# A nanobody against a Lachnospiraceae DNA methylase

Target, a Lachnospiraceae DNA methylase (possibly one domain of it): MRKYKLISALAEETAKEVVRNEESWRRYLNTASRLYKYPFKEQLLIYAQRPDATACASIEIWNEKMHCWVNKGAKGIALIDEDSFSGLKYVFDISDVHKARKIGQFPNLWEMREEHMEAVISRLEKTYGDTDREAGFVGRIREIAGRIAEDCYKELTVLRTISQSITRCRLQP

Starting nanobody: QVQLQESGGGLVQPGGSLRLSCAASGSTEGLLLRGWYRQPPGKQREWVATILFFGSILYADSVKGRFAISRDNAKNTVYLQMNDLKPEDTAVYYCNAGLVDEESWGQGTQVTVSS

Structure prediction before any mutation:
């Protein structure tokens, strides 16, 4: 399926670019921190397609649980869903929906605060392994993302490991 | 809004080569994909090749090894080098650009491969 191939390639390409330097990581983390409930691959695809996203859900969840409707002409954010017929599923950001006139309600937007940072790291560490507490929030997220890219994109691992070693040396005072 | 203009089409003999160009103007920042489609006579438009924002390239199986997509970011132009052309490559070739679900299209350029 052509669109599935494009979305898969976009995920691979974005993973490579996110790890290139600290600026790329910071831009990614602005998006990913708001999307803490999504797995890394889905956060990556949302970032690539809509870096300003704040709250995403399927059209079914928007309609049935939030009583919101997707705006006419809005385009979905494509995610990989290996179990679906097309291999894809779609989510829509809160900016692409509107409330039903009397019964619709938006979710409360969550902002990451210091008290939430350790919970995010702990959740990721359960899946992707322990991180160095002294690296700080950004450094620990980079470590986890490097592991995910390594696990998912083996052909990229050798080049990324060399590049990450160089980048880590450049970013440490 | 992105505006796209194809050029480089024409008549060529089987086994020949052509290079198509697609110049983009307008709001060209942040385009995730640039690509080529074609519409053979009496058939539906079919995908040919795509180049992604950071340079990853994908080809349809029918053109792999014969066609090469490339780009010149300074000129906002994407190219399709078509080699070893066959009569079945005869089509109107369209370039596109945009986001995954929101793409702009050029007007098309005719490529005819015949003896």
């Amino acid at each position: 399926m052509r669109k599935y191939k494009l979305i898969s390639a976009l995920a691979e390409e974005t993973a490579k670019e996110v790890v290139r330097n600290e600026e790329s990581w910071r831009r990614y983390l602005n998006t990913a921190s708001r999307l803490y409930k999504y797995p890394f691959k889905e956060q990556l695809l949302i970032y690539a397609q809509r870096p300003d996203a704040t709250a995403c859900a399927s059209i079914e969840i928007w309609n049935e649980k939030m009583h919101c409707w997707v705006n006419k002409g809005a385009k979905g954010i494509a995610l990989i869903d290996e179990d679906s017929f097309s291999g894809l599923k779609y989510v829509f950001d809160i900016s692409d929906v509107h409330k039903a006139r009397k019964i619709g309600q938006f979710p409360n937007l969550w902002e990451m605060r210091e008290e939430h940072m350790e919970a995010v790291i702990s959740r990721l560490e359960k899946t992707y392994g322990d991180t160095d507490r002294e690296a700080g929030f950004v450094g620990r997220i980079r470590e986890i993302a490097g592991r995910i890219a390594e696990d998912c994109y083996k052909e990229l691992t050798v080049l990324r490991t060399i590049s990450q070693s160089i980048t880590r040396c450049r970013l440490q005072p | 809004q992105v505006q796209l203009q194809e050029s480089g089409g024409g008549l060529v003999q089987p086994g020949g080569s052509l290079r198509l160009s697609c110049a983009a103007s307008g709001s060209t920042e942040g385009l995730l994909l640039r690509g080529w489609y074609r519409q053979p006579p009496g058939k539906q438009r079919e995908w040919v090749a795509t180049i992604l924002f950071f340079g990853s390239i994908l080809y349809a199986d029918s053109v792999k090894g014969r066609f090469a997509i490339s780009r010149d970011n300074a000129k906002n132009t994407v190219y399709l080098q078509m080699n070893d052309l066959k009569p079945e490559d005869t089509a109107v070739y369209y370039c596109n650009a945009g986001l995954v679900d929101e793409e702009s299209w050029g007007q098309g350029t005719q490529v005819t491969v015949s003896s």

The site includes a helical stretch of the target from K3 to E17, along with Q49 and the loop residue K75. The nanobody sets CDR1 against Q49, CDR2 around E13, and CDR3 against K3, I7 and K75. Numbering runs sequentially along each chain, without an antibody scheme, and all swaps are in the nanobody.

Nothing here is measured: the structures are predictions, and each change in binding reflects how the model scores that variant's interface.

## Contacts across the CDR loops

The first design combines L32W in CDR1 with F54N in CDR2 and is a far poorer predicted binder. Originally, L32 rests against target Q49 and F54 against target E13 and E17. The model cannot place the variant reliably. Tryptophan may crowd the interface, or asparagine may suit it poorly, but the effects cannot be separated.

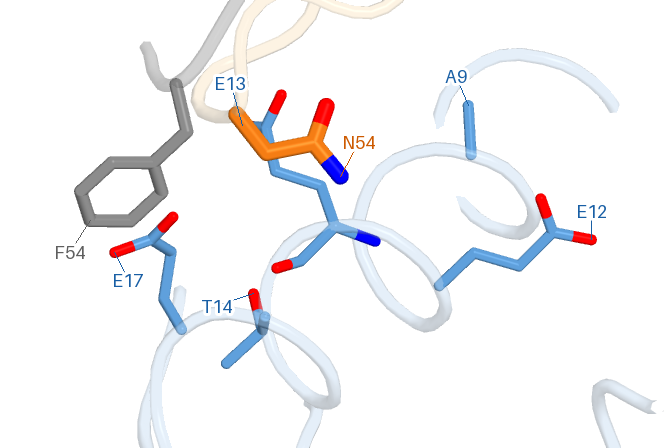
F54N overlaid on the earlier pose near target E13 and E17, with the old side chain gray, the new one orange and target residues blue. Only one of the repeated predictions is pictured each time, with dashes for its possible hydrogen bonds; the discussion ignores those that don't recur across predictions.

With V100E and D101E in CDR3, computed binding goes down. V100 starts out touching target K3 and I7, and D101 touches target K75. Acids might seem a good match for those lysines, yet the variant's placement is uncertain and no new pairing can be trusted.

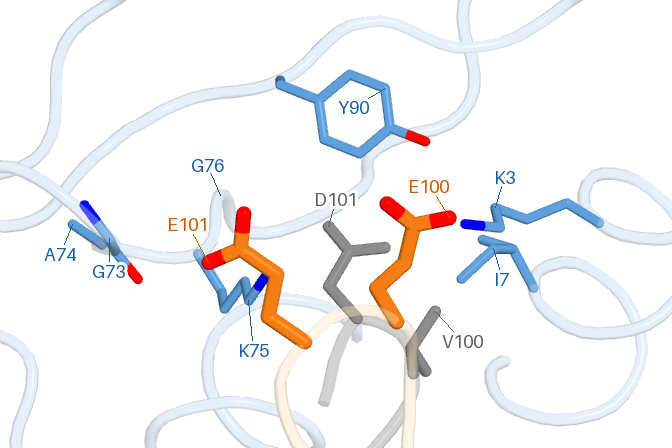
V100E and D101E overlaid on the earlier pose near target K3, I7 and K75.

D101E alone leaves predicted affinity about the same. The longer acid trades target K75 for a salt bridge to target K3 and a hydrogen bond to target Y90, with no net benefit. This points to V100E, alone or in combination, as the previous design's problem. Neither swap is kept.

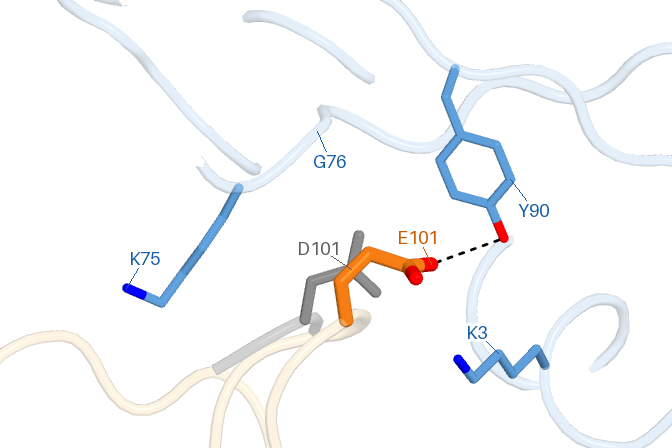
D101E with target K3, K75 and Y90.

Pairing L33F in CDR1 with L99K in CDR3 gives a better predicted binder. Neither leucine has a consistent target contact, nor does the new K99, but the F33 ring reaches target L6, a plausible hydrophobic match. Nanobody T50 and L58 also gain contact with target M1, and framework Y37 hydrogen-bonds to its backbone. The credit cannot be divided, and both swaps enter the best design so far.

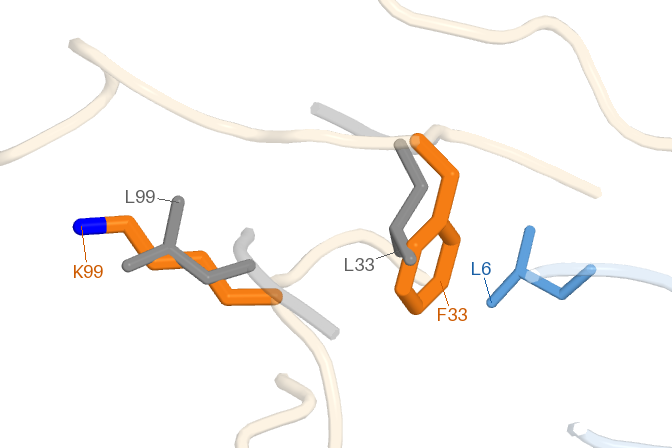
L33F and L99K with target L6.

F54G in CDR2 makes no appreciable difference to computed binding. Removing the ring gives up side-chain contact with target E13 and E17, and neighboring F53 loses its backbone hydrogen bond to E13. Glycine keeps position 54's own backbone bond, suggesting that the main chain matters more here than the ring. F54 stays.

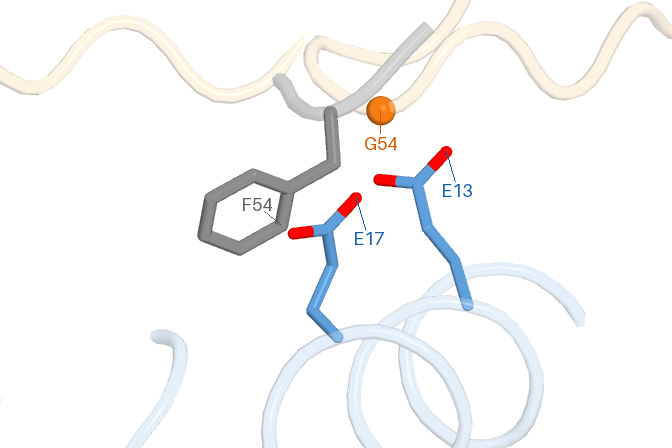
F54G with target E13 and E17.

Next come V100A and D101Q in CDR3, and predicted affinity is higher. In the best design so far, V100 touches target A78, while D101 meets target Y90 and forms a salt bridge with target K3. A100 retains A78 and adds a backbone hydrogen bond to K3. Q101 gives up the salt bridge but lies against target K75 and Y90 and hydrogen-bonds to the backbone of target G76. Nanobody F54 also reaches target T14. A smaller residue beside a neutral amide may let the loop settle closer. Both swaps are carried forward.

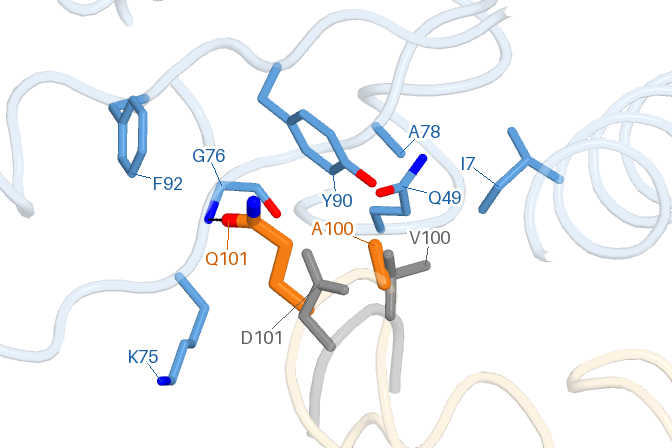
V100A and D101Q with target K75, G76, A78 and Y90.

## CDR1 and CDR2 along the target helix

The design carrying L32D and T50R is far inferior by the score. L32 in CDR1 normally meets target L10 and Q49, and T50 in CDR2 meets target M1. No dependable binding arrangement emerges for the variant. Both swaps put charge against largely nonpolar partners, so either could be costly, and both are dropped.

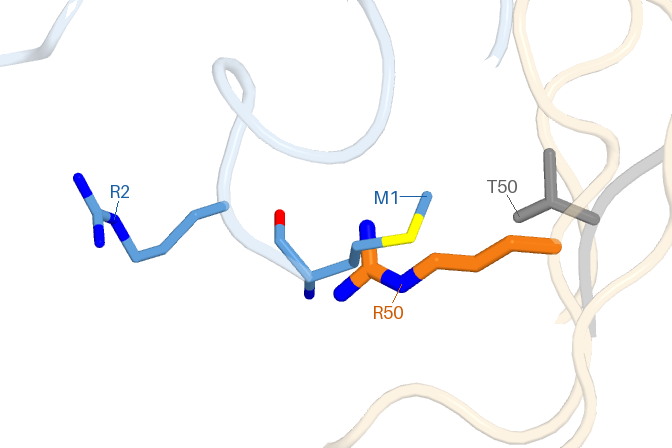
T50R overlaid on the earlier pose near target M1 and R2.

F33Q together with S56G sends computed binding sharply down. Q33 still touches target L6, though with a polar amide in place of the ring. G56 keeps the backbone hydrogen bond to target E13 but loses serine's side-chain bond and close contact. A weaker hydrophobic fit and a looser CDR2 could both contribute. F33 and S56 remain.

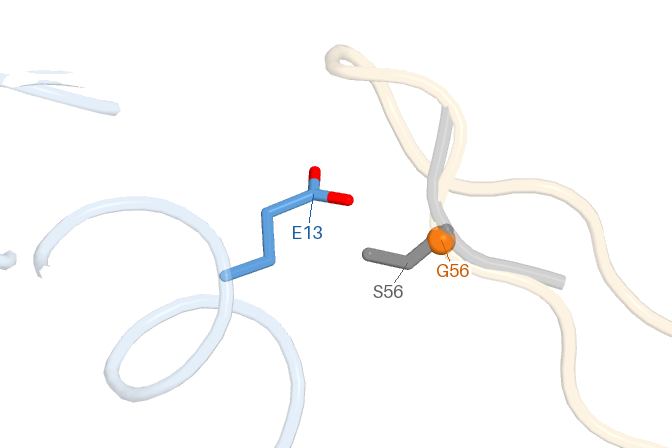
S56G with target E13.

With the single CDR2 swap F53K, predicted affinity is higher. F53 engages the target only through a backbone hydrogen bond to E13. Lysine preserves that and adds a hydrogen bond to the backbone of target A48, which probably explains the gain, since a phenyl ring cannot donate such a bond. K53 joins the best design so far.

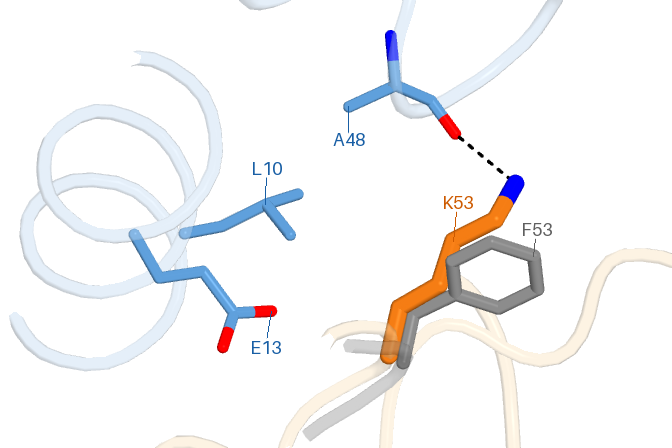
F53K with target L10, E13 and A48.

Combining L52W in CDR2 with E102G in CDR3 makes a much poorer predicted binder. L52 fits against target A9 and E13, and E102 against target K75, but the variant's position on the target is unresolved. Tryptophan may be too large beside the helix, and glycine may loosen CDR3. Neither is kept.

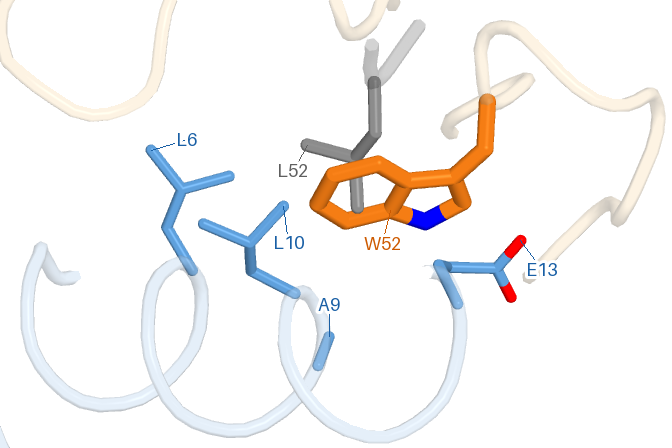
L52W with target L6, A9, L10 and E13.

For F33N plus F54D, predicted affinity is far lower. F33 covers target L6, and F54 by now touches target E13, T14, E17 and A48. Without a reliable model of the variant, the cause is conjecture: asparagine offers L6 little nonpolar surface, and aspartate could be repelled by the two glutamates. Both phenylalanines stay.

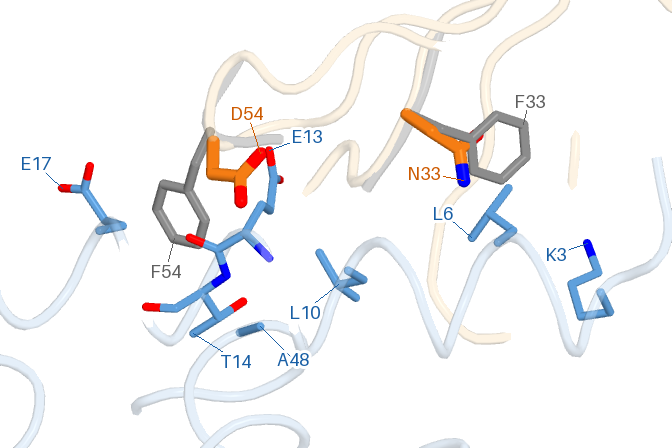
F54D and F33N overlaid on the earlier pose near target L6, E13 and E17.

L32M and L58H leave the design roughly level by the score. Flexible, nonpolar M32 keeps leucine's contacts with target L10 and Q49 and adds target L6 and I7, while H58 touches target M1 as leucine does. Nanobody L52 gains target L6, but T50 loses target M1, E102 loses target K75, and E103 loses its salt bridge to target K3. Gains and losses may cancel, and the swaps are not adopted.

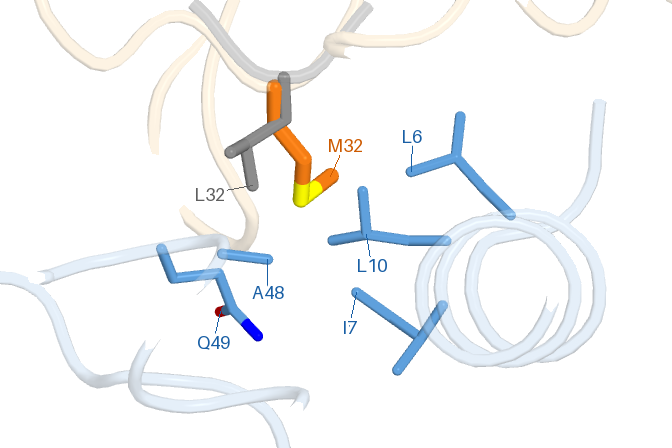
L32M with target L6, I7, L10 and Q49.

## The CDR2 turn and its partners

Computed binding goes down with G55D in CDR2 and A100R in CDR3. G55 makes a backbone hydrogen bond to target E13, whereas D55 only grazes that like-charged residue. R100 keeps its backbone bond to target K3 and trades target A78 for Q49, G76 and I77, but approaches positively charged target R50. Elsewhere, nanobody T50 shifts from target M1 to L6, and the E103 salt bridge disappears. Repulsion at either swap could be responsible, and neither is retained.

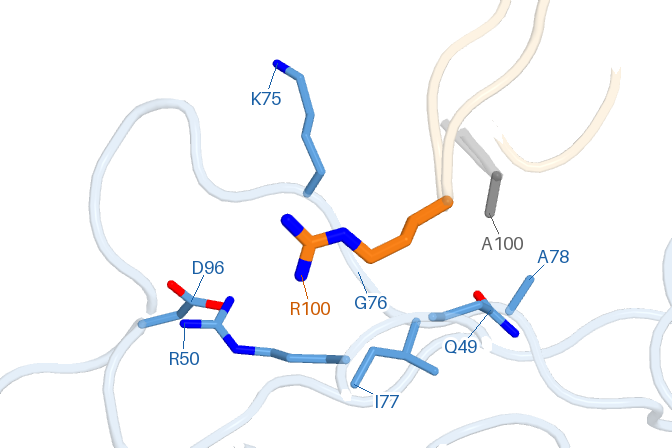
A100R with target Q49, R50, G76, I77 and A78.

The CDR2 pair S56I and L58K is inferior by the score. I56 still touches target E13 and bonds to it through the backbone, but has no hydroxyl for serine's second hydrogen bond. K58 stays against target M1, bringing charge to a nonpolar contact, while nanobody T50 loses M1. Either change may matter, and the best design so far stands.

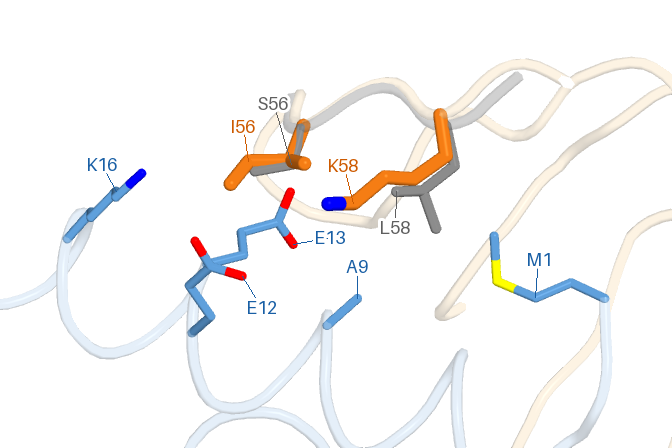
S56I and L58K with target M1, A9 and E13.

L52A with S56R yields a far poorer predicted binder. L52 ordinarily lies against target A9 and E13, and S56 hydrogen-bonds to E13. Arginine could in principle pair with that acid, but the model finds no convincing arrangement. Alanine may leave a gap, or arginine may not fit the turn. Both are discarded.

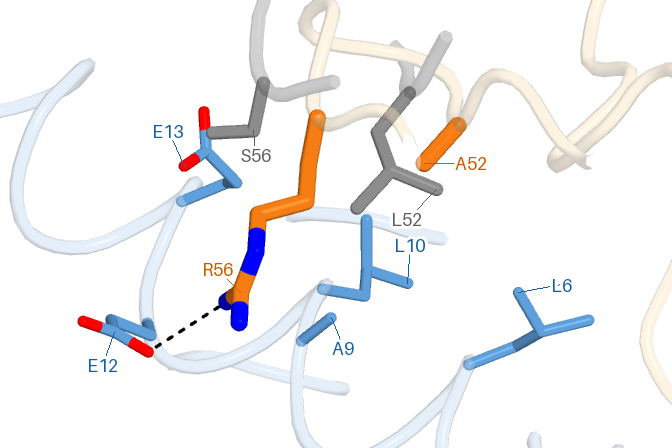
S56R and L52A overlaid on the earlier pose near target A9, E12 and E13.

With F54M and S56Q, predicted affinity is lower. M54 retains target E13 and E17 but loses phenylalanine's contacts with target T14 and A48. Q56 touches E13 without reproducing serine's side-chain hydrogen bond, though both backbone bonds survive. The earlier tolerance of F54G makes position 56 the likelier cause, but this pair does not isolate it. Neither swap is kept.

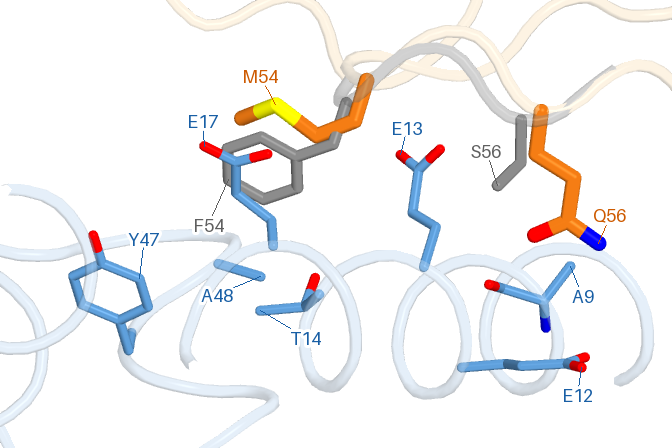
F54M and S56Q with target E13, T14, E17 and A48.

## The complete interface

The best design overall carries L33F, F53K, L99K, V100A and D101Q. It is a far better predicted binder than the starting nanobody, with a confidently modelled interface.

Final nanobody: QVQLQESGGGLVQPGGSLRLSCAASGSTEGLLFRGWYRQPPGKQREWVATILKFGSILYADSVKGRFAISRDNAKNTVYLQMNDLKPEDTAVYYCNAGKAQEESWGQGTQVTVSS

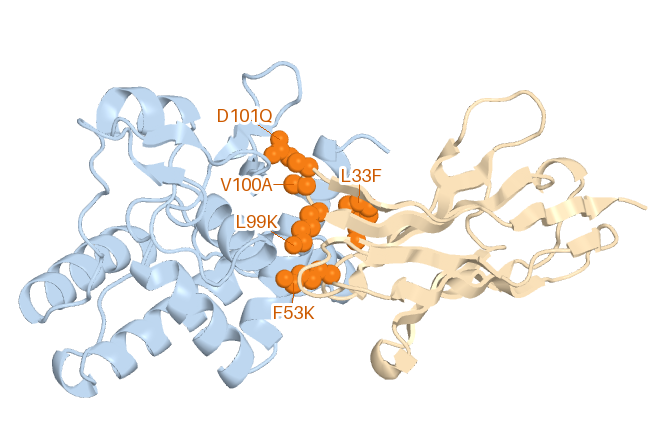
The whole final complex, with the target pale blue, the nanobody pale orange and side chains that differ from the start as orange spheres.

The predictions favor a CDR2 turn that holds target E13 through backbone hydrogen bonds from positions 53 to 56. They favor glycine at 55 and serine at 56, whose hydroxyl adds another bond. Every replacement of S56 fares worse, though always alongside a second swap. Lysine at 53, bonding to the backbone of target A48, is the one gain traced to a single swap, while the ring at 54 appears dispensable where tested alone.

Around the turn, the predictions favor nonpolar side chains of suitable size: leucine or perhaps methionine at 32 against target L10 and Q49, phenylalanine at 33 against target L6, and leucine at 52 against target A9. Nanobody Y37, W47, T50 and L58 surround target M1. In CDR3, they favor small A100 beside target A78 together with neutral Q101 near target K75, G76 and Y90, while E103 pairs with target K3.

The paired swaps suggest avoiding charge at 32, 50 and 100, polar replacements at 33, acids at 54 and 55, tryptophan at 32, and large size changes at 52.